# Tuning a nanobody against a Cytophagales response regulatory domain

The target was a response regulatory domain-containing protein from Cytophagales.

Target sequence: MPKKLRSVVLIDDNETTIFLNNRLLTRLEVADNVLTFSRAEQAFDALWGTETAGAPAHGAPDLVFVDLKMPGMDGFEFLQRFNELPEPVRQQTVLTVLTTSMHAADTARVAQYPNIEYLSKPLTEEKMEKLLKKRF

Starting nanobody, numbered sequentially along the chain: EVQLVESGGGLVQAGGSLRLSCVASGIVDGSNVMAWYRQPPGNERDWVATIVGDETFYADSVKGRFTVSRDNAKNTLYLQMNSLEPEDTATYYCWDMLENIWGQGTLVTVSS

Here is the predicted structure of the unmutated complex.
């Protein structure tokens, strides 16, 4: 069995995408817990809090998948706020952008955040295995 | 298997120019997204510029002075740096976004 993570977080406003990805992660036995959020602001608050960039959050996730295009807080804003967290907090989590669209300007915005992973939808066993081998 | 190797750094006077190169070795599948970063002494890495296909994007601090380009036949990414200032002193890294691999870096020192 490859390394089993403590927690993985899925952030996507699309219910079908969350269902399929949760089923995949469960089948692959990737983590003890899979947390799902349909709203990025709720995910950020639950994981790190909205205003405490300097205080460590309990239960920092090992791996987070976030979609770029979502209502309210979008994936770009999520990336920005994650990057504002202290380095020791950021280092606990592998952040992965999982999205369907790659306009050049969107790509350039994501490229401003080093140490994130970038995957196109759909999430597959092969993409998951490559990611786990590379980062874990 | 893919490796990125930067070169072209060195000591240069303020107002001068340098051209950095980043050579990709190994088999690189389909990646069109590369970037330059720099790490000033005692600081975190800062984004400098990104190339996506034929489109280029720059940090405000380097716009008009730095130009990124690439030569696909040589698997080489370039950063032309003009009108250099002491604040540009840093180790410069190239980065392949989709493979998430970094070069070893090349040091640029700009003296006044």
């Amino acid at each position: 069995m490859p390394k089993k993570l403590r927690s993985v977080v899925l952030i996507d406003d699309n219910e079908t995408t969350i269902f399929l990805n949760n089923r995949l992660l469960t089948r692959l036995e990737v983590a003890d817990n899979v947390l799902t959020f349909s709203r990025a602001e709720q995910a950020f608050d639950a994981l790190w809090g909205t205003e405490t960039a300097g205080a460590p959050a309990h239960g920092a996730p090992d791996l987070v998948f976030v979609d770029l295009k979502m209502p309210g807080m979008d994936g770009f804003e999520f990336l920005q706020r994650f990057n504002e967290l202290p380095e020791p907090v950021r280092q606990q989590t592998v952040l992965t952008v999982l999205t369907t669209s790659m306009h050049a300007a969107d790509t350039a915005r994501v490229a401003q955040y080093p140490n994130i992973e970038y995957l196109s939808k759909p999430l597959t066993e092969e993409k998951m295995e490559k990611l786990l081998k590379k980062r874990f | 298997e893919v490796q990125l190797v930067e070169s072209g750094g060195g000591l240069v006077q303020a107002g001068g120019s340098l051209r950095l190169s980043c050579v990709a070795s190994g088999i690189v599948d389909g990646s069109n997204v590369m970037a330059w970063y720099r790490q000033p002494p005692g600081n975190e890495r800062d984004w400098v510029a990104t190339i996506v296909g034929d489109e280029t994007f720059y940090a405000d601090s380097v716009k008009g002075r730095f130009t990124v380009s690439r030569d696909n036949a040589k698997n080489t990414l370039y950063l032309q740096m003009n009108s250099l200032e002491p604040e540009d002193t840093a180790t410069y890294y190239c980065w392949d976004m989709l493979e998430n691999i970094w070069g070893q870096g090349t040091l640029v020192t700009v003296s006044s």

All structures and effects on binding described here are a prediction model's estimates, and none was measured.

## CDR2 and the neighboring loops

The first step, F57L, made the modelled interaction much weaker. In the starting design, F57 in the nanobody's CDR2 lay against A104, A105 and A108 on a target helix. With leucine there, the model could no longer place the nanobody with confidence. Alanines offer a low, nonpolar surface, and a broad ring probably covered it better than a smaller, branched side chain could.

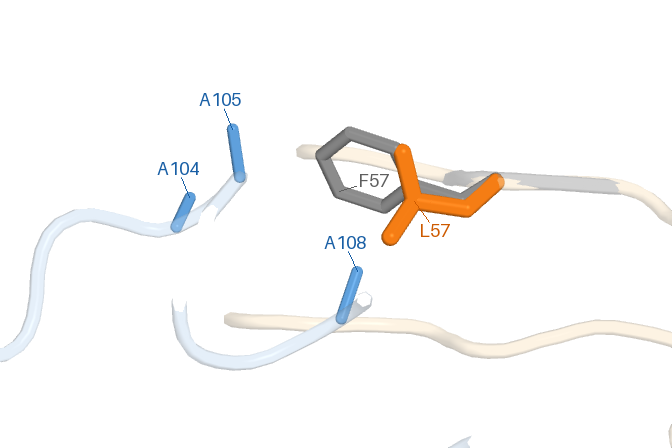
F57L overlaid on the earlier pose, with the old side chain in gray, the new one in orange and target residues A104, A105 and A108 in blue. The close-ups each come from a single predicted structure, whose polar contacts are dashed; the description keeps to bonds found in a majority of the models.

The next step combined V33T and M34Y in CDR1 with L98D in CDR3, and computed binding went up. T33 packed against the target's T107, as the similarly shaped valine had, while position 34 made no consistent target contact before or after. L98 had rested on the target's Y118, whereas D98 formed a backbone hydrogen bond to the target's K134. The nanobody's E99 lost its own backbone bond to K134, and N100 lost its hydrogen bond to the target's E117.

An aspartate may be at home near a lysine's positive charge, but the gain could not be assigned to any one substitution. All three were carried forward in what became the current lead.

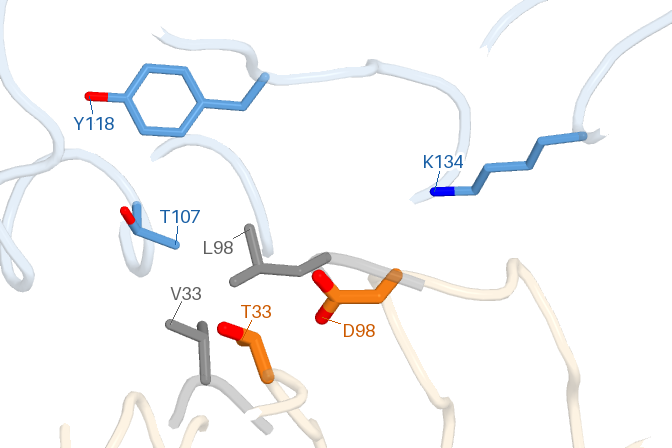
L98D and V33T, with target residues T107, Y118 and K134.

With V28T in CDR1, the modelled interaction stayed about the same. Neither valine nor threonine made steady contact with the target, so exchanging a methyl group for a hydroxyl had little to act on. The current lead kept V28.

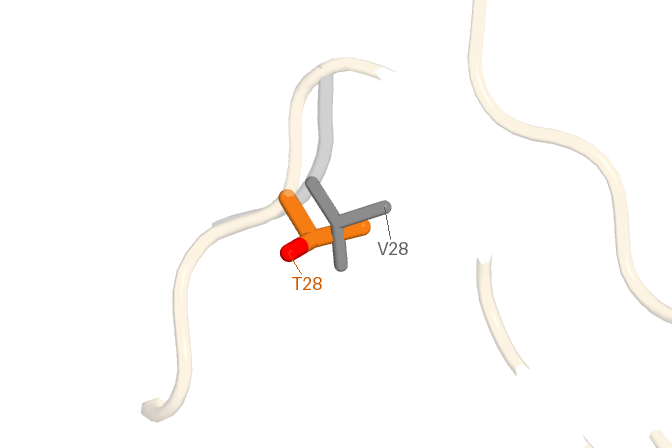
V28T, with no target residue close enough to be drawn.

Computed binding fell sharply when F57Q was paired with E99V and N100I in CDR3. In the current lead, F57 covered the target's alanine patch, E99 only grazed K134, and N100 packed against that same lysine. The variant had no reliable docked arrangement. Losing the ring at 57 was a plausible cause, given F57L, although placing greasy side chains beside a charged residue could also have hurt.

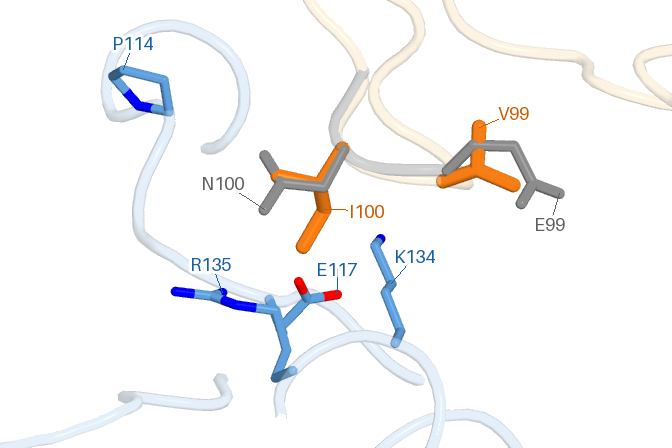
N100I and E99V overlaid on the earlier pose, with target residues P114, E117, K134 and R135.

## CDR2 and the alanine patch

F57V on its own also sent computed binding far down. The phenylalanine's contacts with A104, A105 and A108 gave way to an uncertain pose. Valine is nonpolar but even shorter than leucine, which suggested that being hydrophobic was not enough here without reach or a flat face.

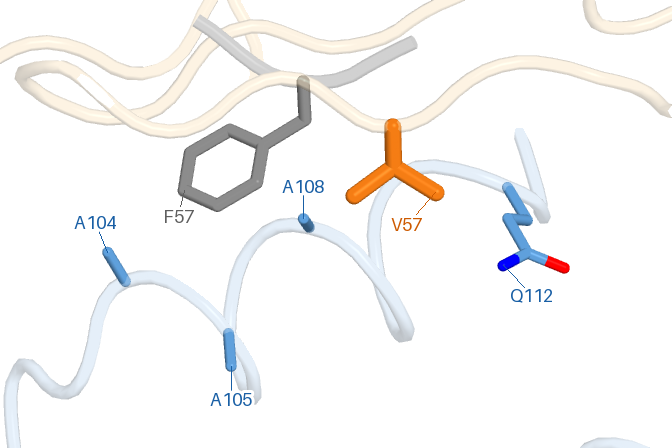
F57V, with target residues A104, A105, A108 and Q112.

Elsewhere in CDR2, T50M left the modelled interaction far weaker. T50 had packed against the target's A108, and with methionine the model found no convincing way to dock the nanobody. A compact threonine lets the binder sit close to a helix, so the longer side chain may have crowded that space.

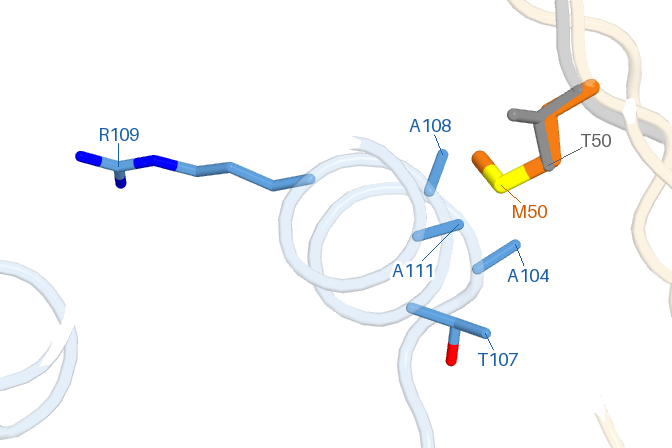
T50M overlaid on the earlier pose, with target residues A104, T107, A108, R109 and A111.

The following step tried T50R, and computed binding again dropped steeply. In place of threonine's contact with A108 came a complex too uncertain to interpret. Arginine brought a charge to a nonpolar spot, but since neutral methionine had also fared badly, length was the simpler shared explanation. The current lead kept T50.

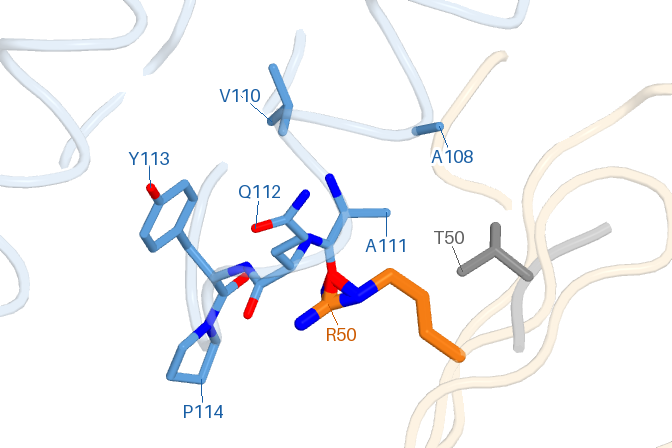
T50R, with target residues A108, V110, A111, Q112, Y113 and P114.

With F57W, the modelled interaction got stronger. Tryptophan lay on the same A104, A105 and A108 as phenylalanine had, presumably covering them more fully with its larger ring system. That reading also fit the losses with leucine and valine.

Contacts shifted farther away too. In the nanobody's framework, Y37 gained a hydrogen bond to the backbone of the target's Y113, and E44 formed a salt bridge with the target's R90. W95 in CDR3 picked up packing against the target's N115, while E55 eased away from A104 and N100 from K134. The benefit may therefore have come partly from a small reseating of the whole nanobody. W57 joined the current lead.

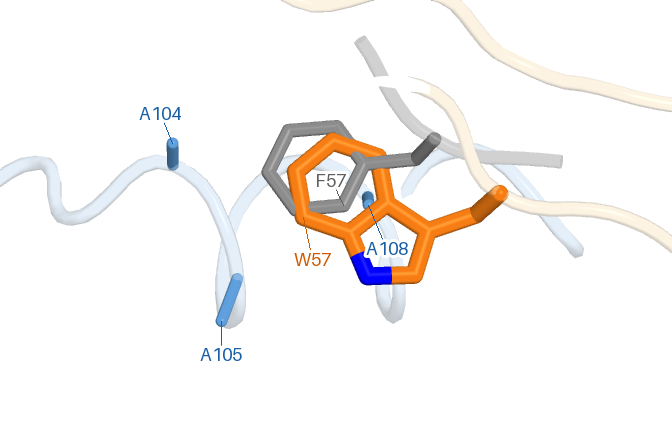
F57W, with target residues A104, A105 and A108.

## Along CDR3 and CDR2

N100Y in CDR3 brought computed binding down by a wide margin. The asparagine had only brushed the target's N115, E117, K134 and R135, yet the tyrosine variant could not be docked with confidence. Such light contacts did not explain so large a loss. A bulky ring may have fitted poorly along this polar edge, or it may have changed the shape of the loop.

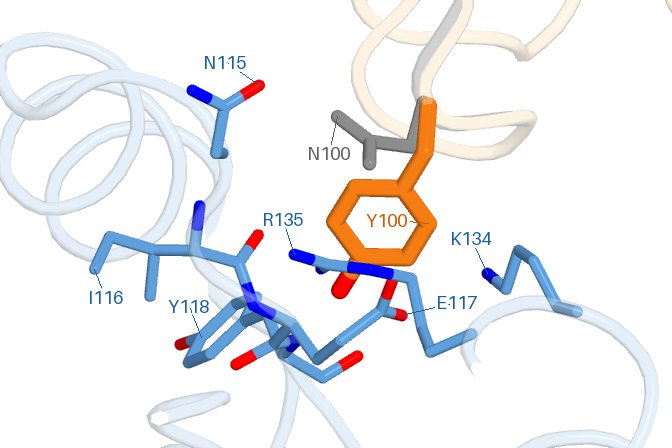
N100Y overlaid on the earlier pose, with target residues N115, I116, E117, Y118, K134 and R135.

A step combining W57F, M97F and N100Q weakened the modelled interaction greatly. Beforehand, W57 covered the alanine patch, M97 in CDR3 packed against the target's V110, A111 and Y118, and N100 sat at the rim. Afterward, no dependable pose remained. Phenylalanine at 57 had supported a docked complex in earlier designs, so suspicion fell more on the rigid ring at 97 or the longer amide at 100, though this step could not separate them.

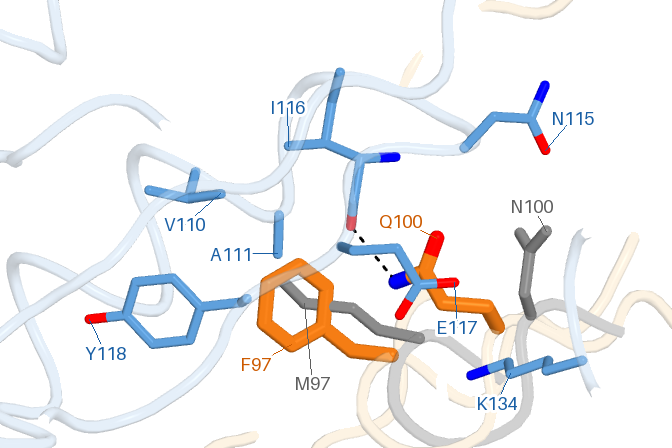
M97F and N100Q, with target residues V110, A111, N115, I116, E117, Y118 and K134.

Computed binding went down heavily with E55P in CDR2. E55 had made only glancing contact with the target's A104, so lost packing hardly accounted for the model's failure to settle on a pose. Proline restricts the backbone and removes its amide hydrogen, and it may have distorted the turn between the nanobody's V52 and W57.

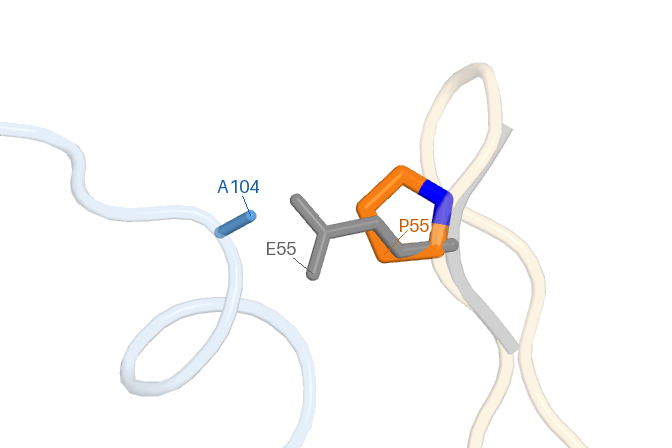
E55P overlaid on the earlier pose, with target residue A104.

M97I, made alone, gave a much weaker modelled interaction. Methionine had nestled against V110, A111 and Y118, whereas isoleucine left the nanobody's placement in doubt. The two are similar in size and both are hydrophobic, but isoleucine branches next to the backbone. The site probably favored a slender, flexible chain, which would also be consistent with the result for the variant containing F97.

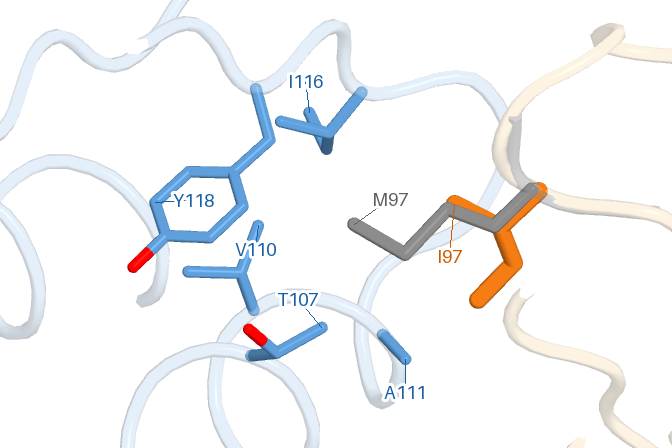
M97I overlaid on the earlier pose, with target residues T107, V110, A111, I116 and Y118.

Back in CDR2, V52M cut computed binding severely. V52 had fitted against the target's A104, T107 and A108, and the methionine variant yielded no trustworthy complex. As at position 50, a longer side chain may have held the nanobody off a helix it needed to approach closely.

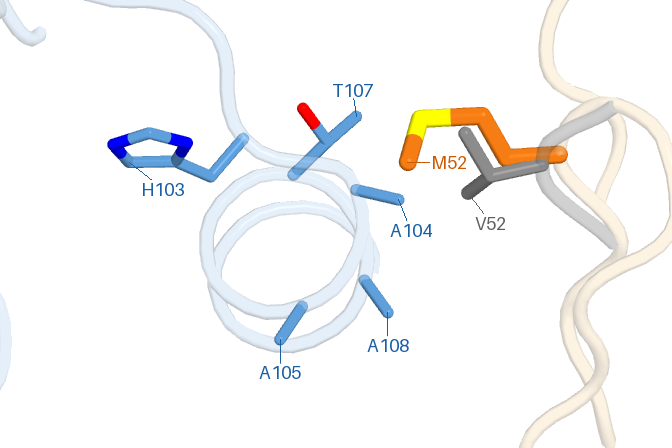
V52M overlaid on the earlier pose, with target residues H103, A104, A105, T107 and A108.

When T50L, E55K and W57R were made together, the modelled interaction became far weaker. In the current lead, T50 packed on A108 and A111, E55 skimmed A104, and W57 lay across the alanine patch. The variant had no well-defined pose. It enlarged position 50 and removed the ring at 57, both kinds of change that had been costly alone, and it added positive charge over a nonpolar surface. Any of these could have contributed.

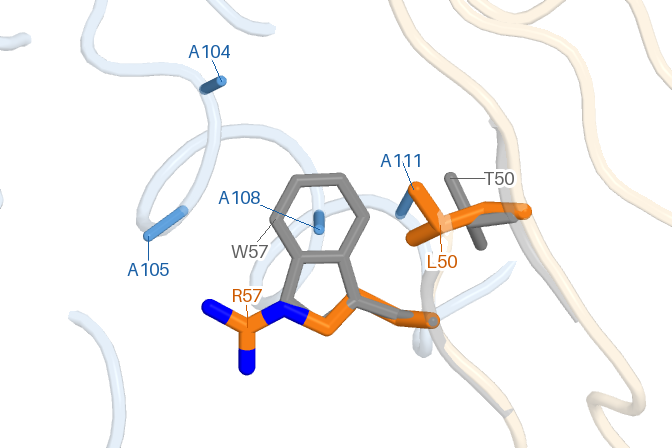
W57R and T50L overlaid on the earlier pose, with target residues A104, A105, A108 and A111.

## CDR1

N32D raised computed binding. Neither the asparagine nor the aspartate made steady contact with the target, so direct contacts did not explain the gain. The substitution added a negative charge with almost no change in shape, which might have influenced the loop's conformation or longer-range electrostatics. D32 was kept.

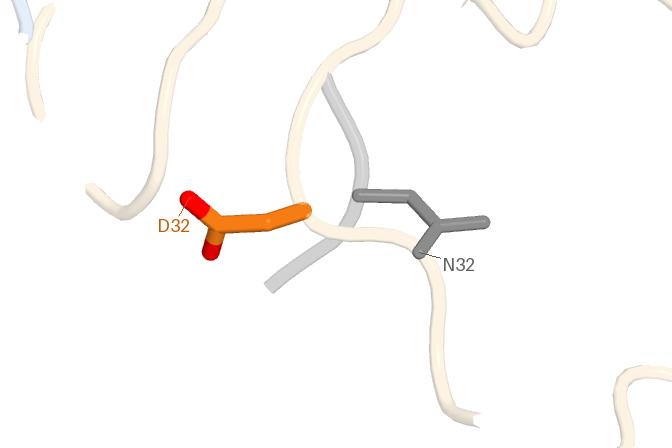
N32D, with no target residue close enough to be drawn.

## The whole interface

The best design carried N32D, V33T, M34Y, F57W and L98D. Its computed binding was far stronger than that of the starting nanobody, and its interface was predicted with confidence.

Final sequence: EVQLVESGGGLVQAGGSLRLSCVASGIVDGSDTYAWYRQPPGNERDWVATIVGDETWYADSVKGRFTVSRDNAKNTLYLQMNSLEPEDTATYYCWDMDENIWGQGTLVTVSS

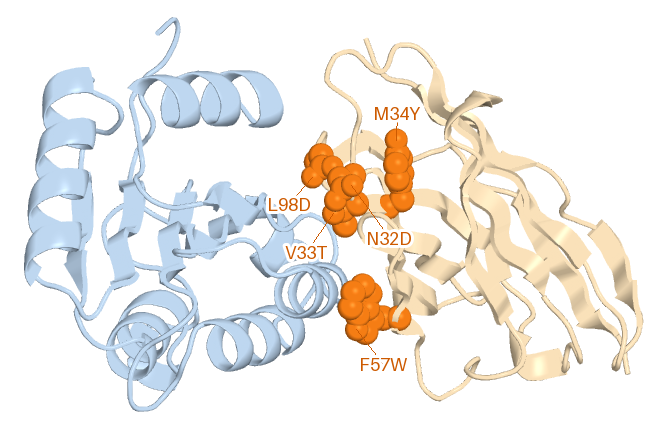
The whole final complex, with the target in pale blue, the nanobody in pale orange and the side chains that differ from the start as orange spheres.

The predictions favored a close fit over the target helix bearing A104, A105, T107, A108, V110 and A111. On the nanobody, that meant a broad aromatic at 57, with tryptophan ahead of phenylalanine, compact side chains at 50 and 52, and a flexible methionine at 97 reaching toward the target's Y118. T33 rested against the target's T107.

The nanobody's aromatics Y37, W47, W95 and W102 covered the target's stretch from A111 to N115, with Y37 hydrogen bonding to its backbone and W102 to N115. These were never varied, so their importance was inferred from contacts alone. At the polar edges, the nanobody's E44 paired with R90 despite the like-charged E87 nearby, D98 made a backbone hydrogen bond to K134, and N100 lay against R135. Away from direct contact, aspartate was preferred to asparagine at 32.

The changes to avoid, according to the predictions, were smaller, nonaromatic residues at 57, longer side chains at 50 or 52, isoleucine at 97, proline at 55 and tyrosine at 100.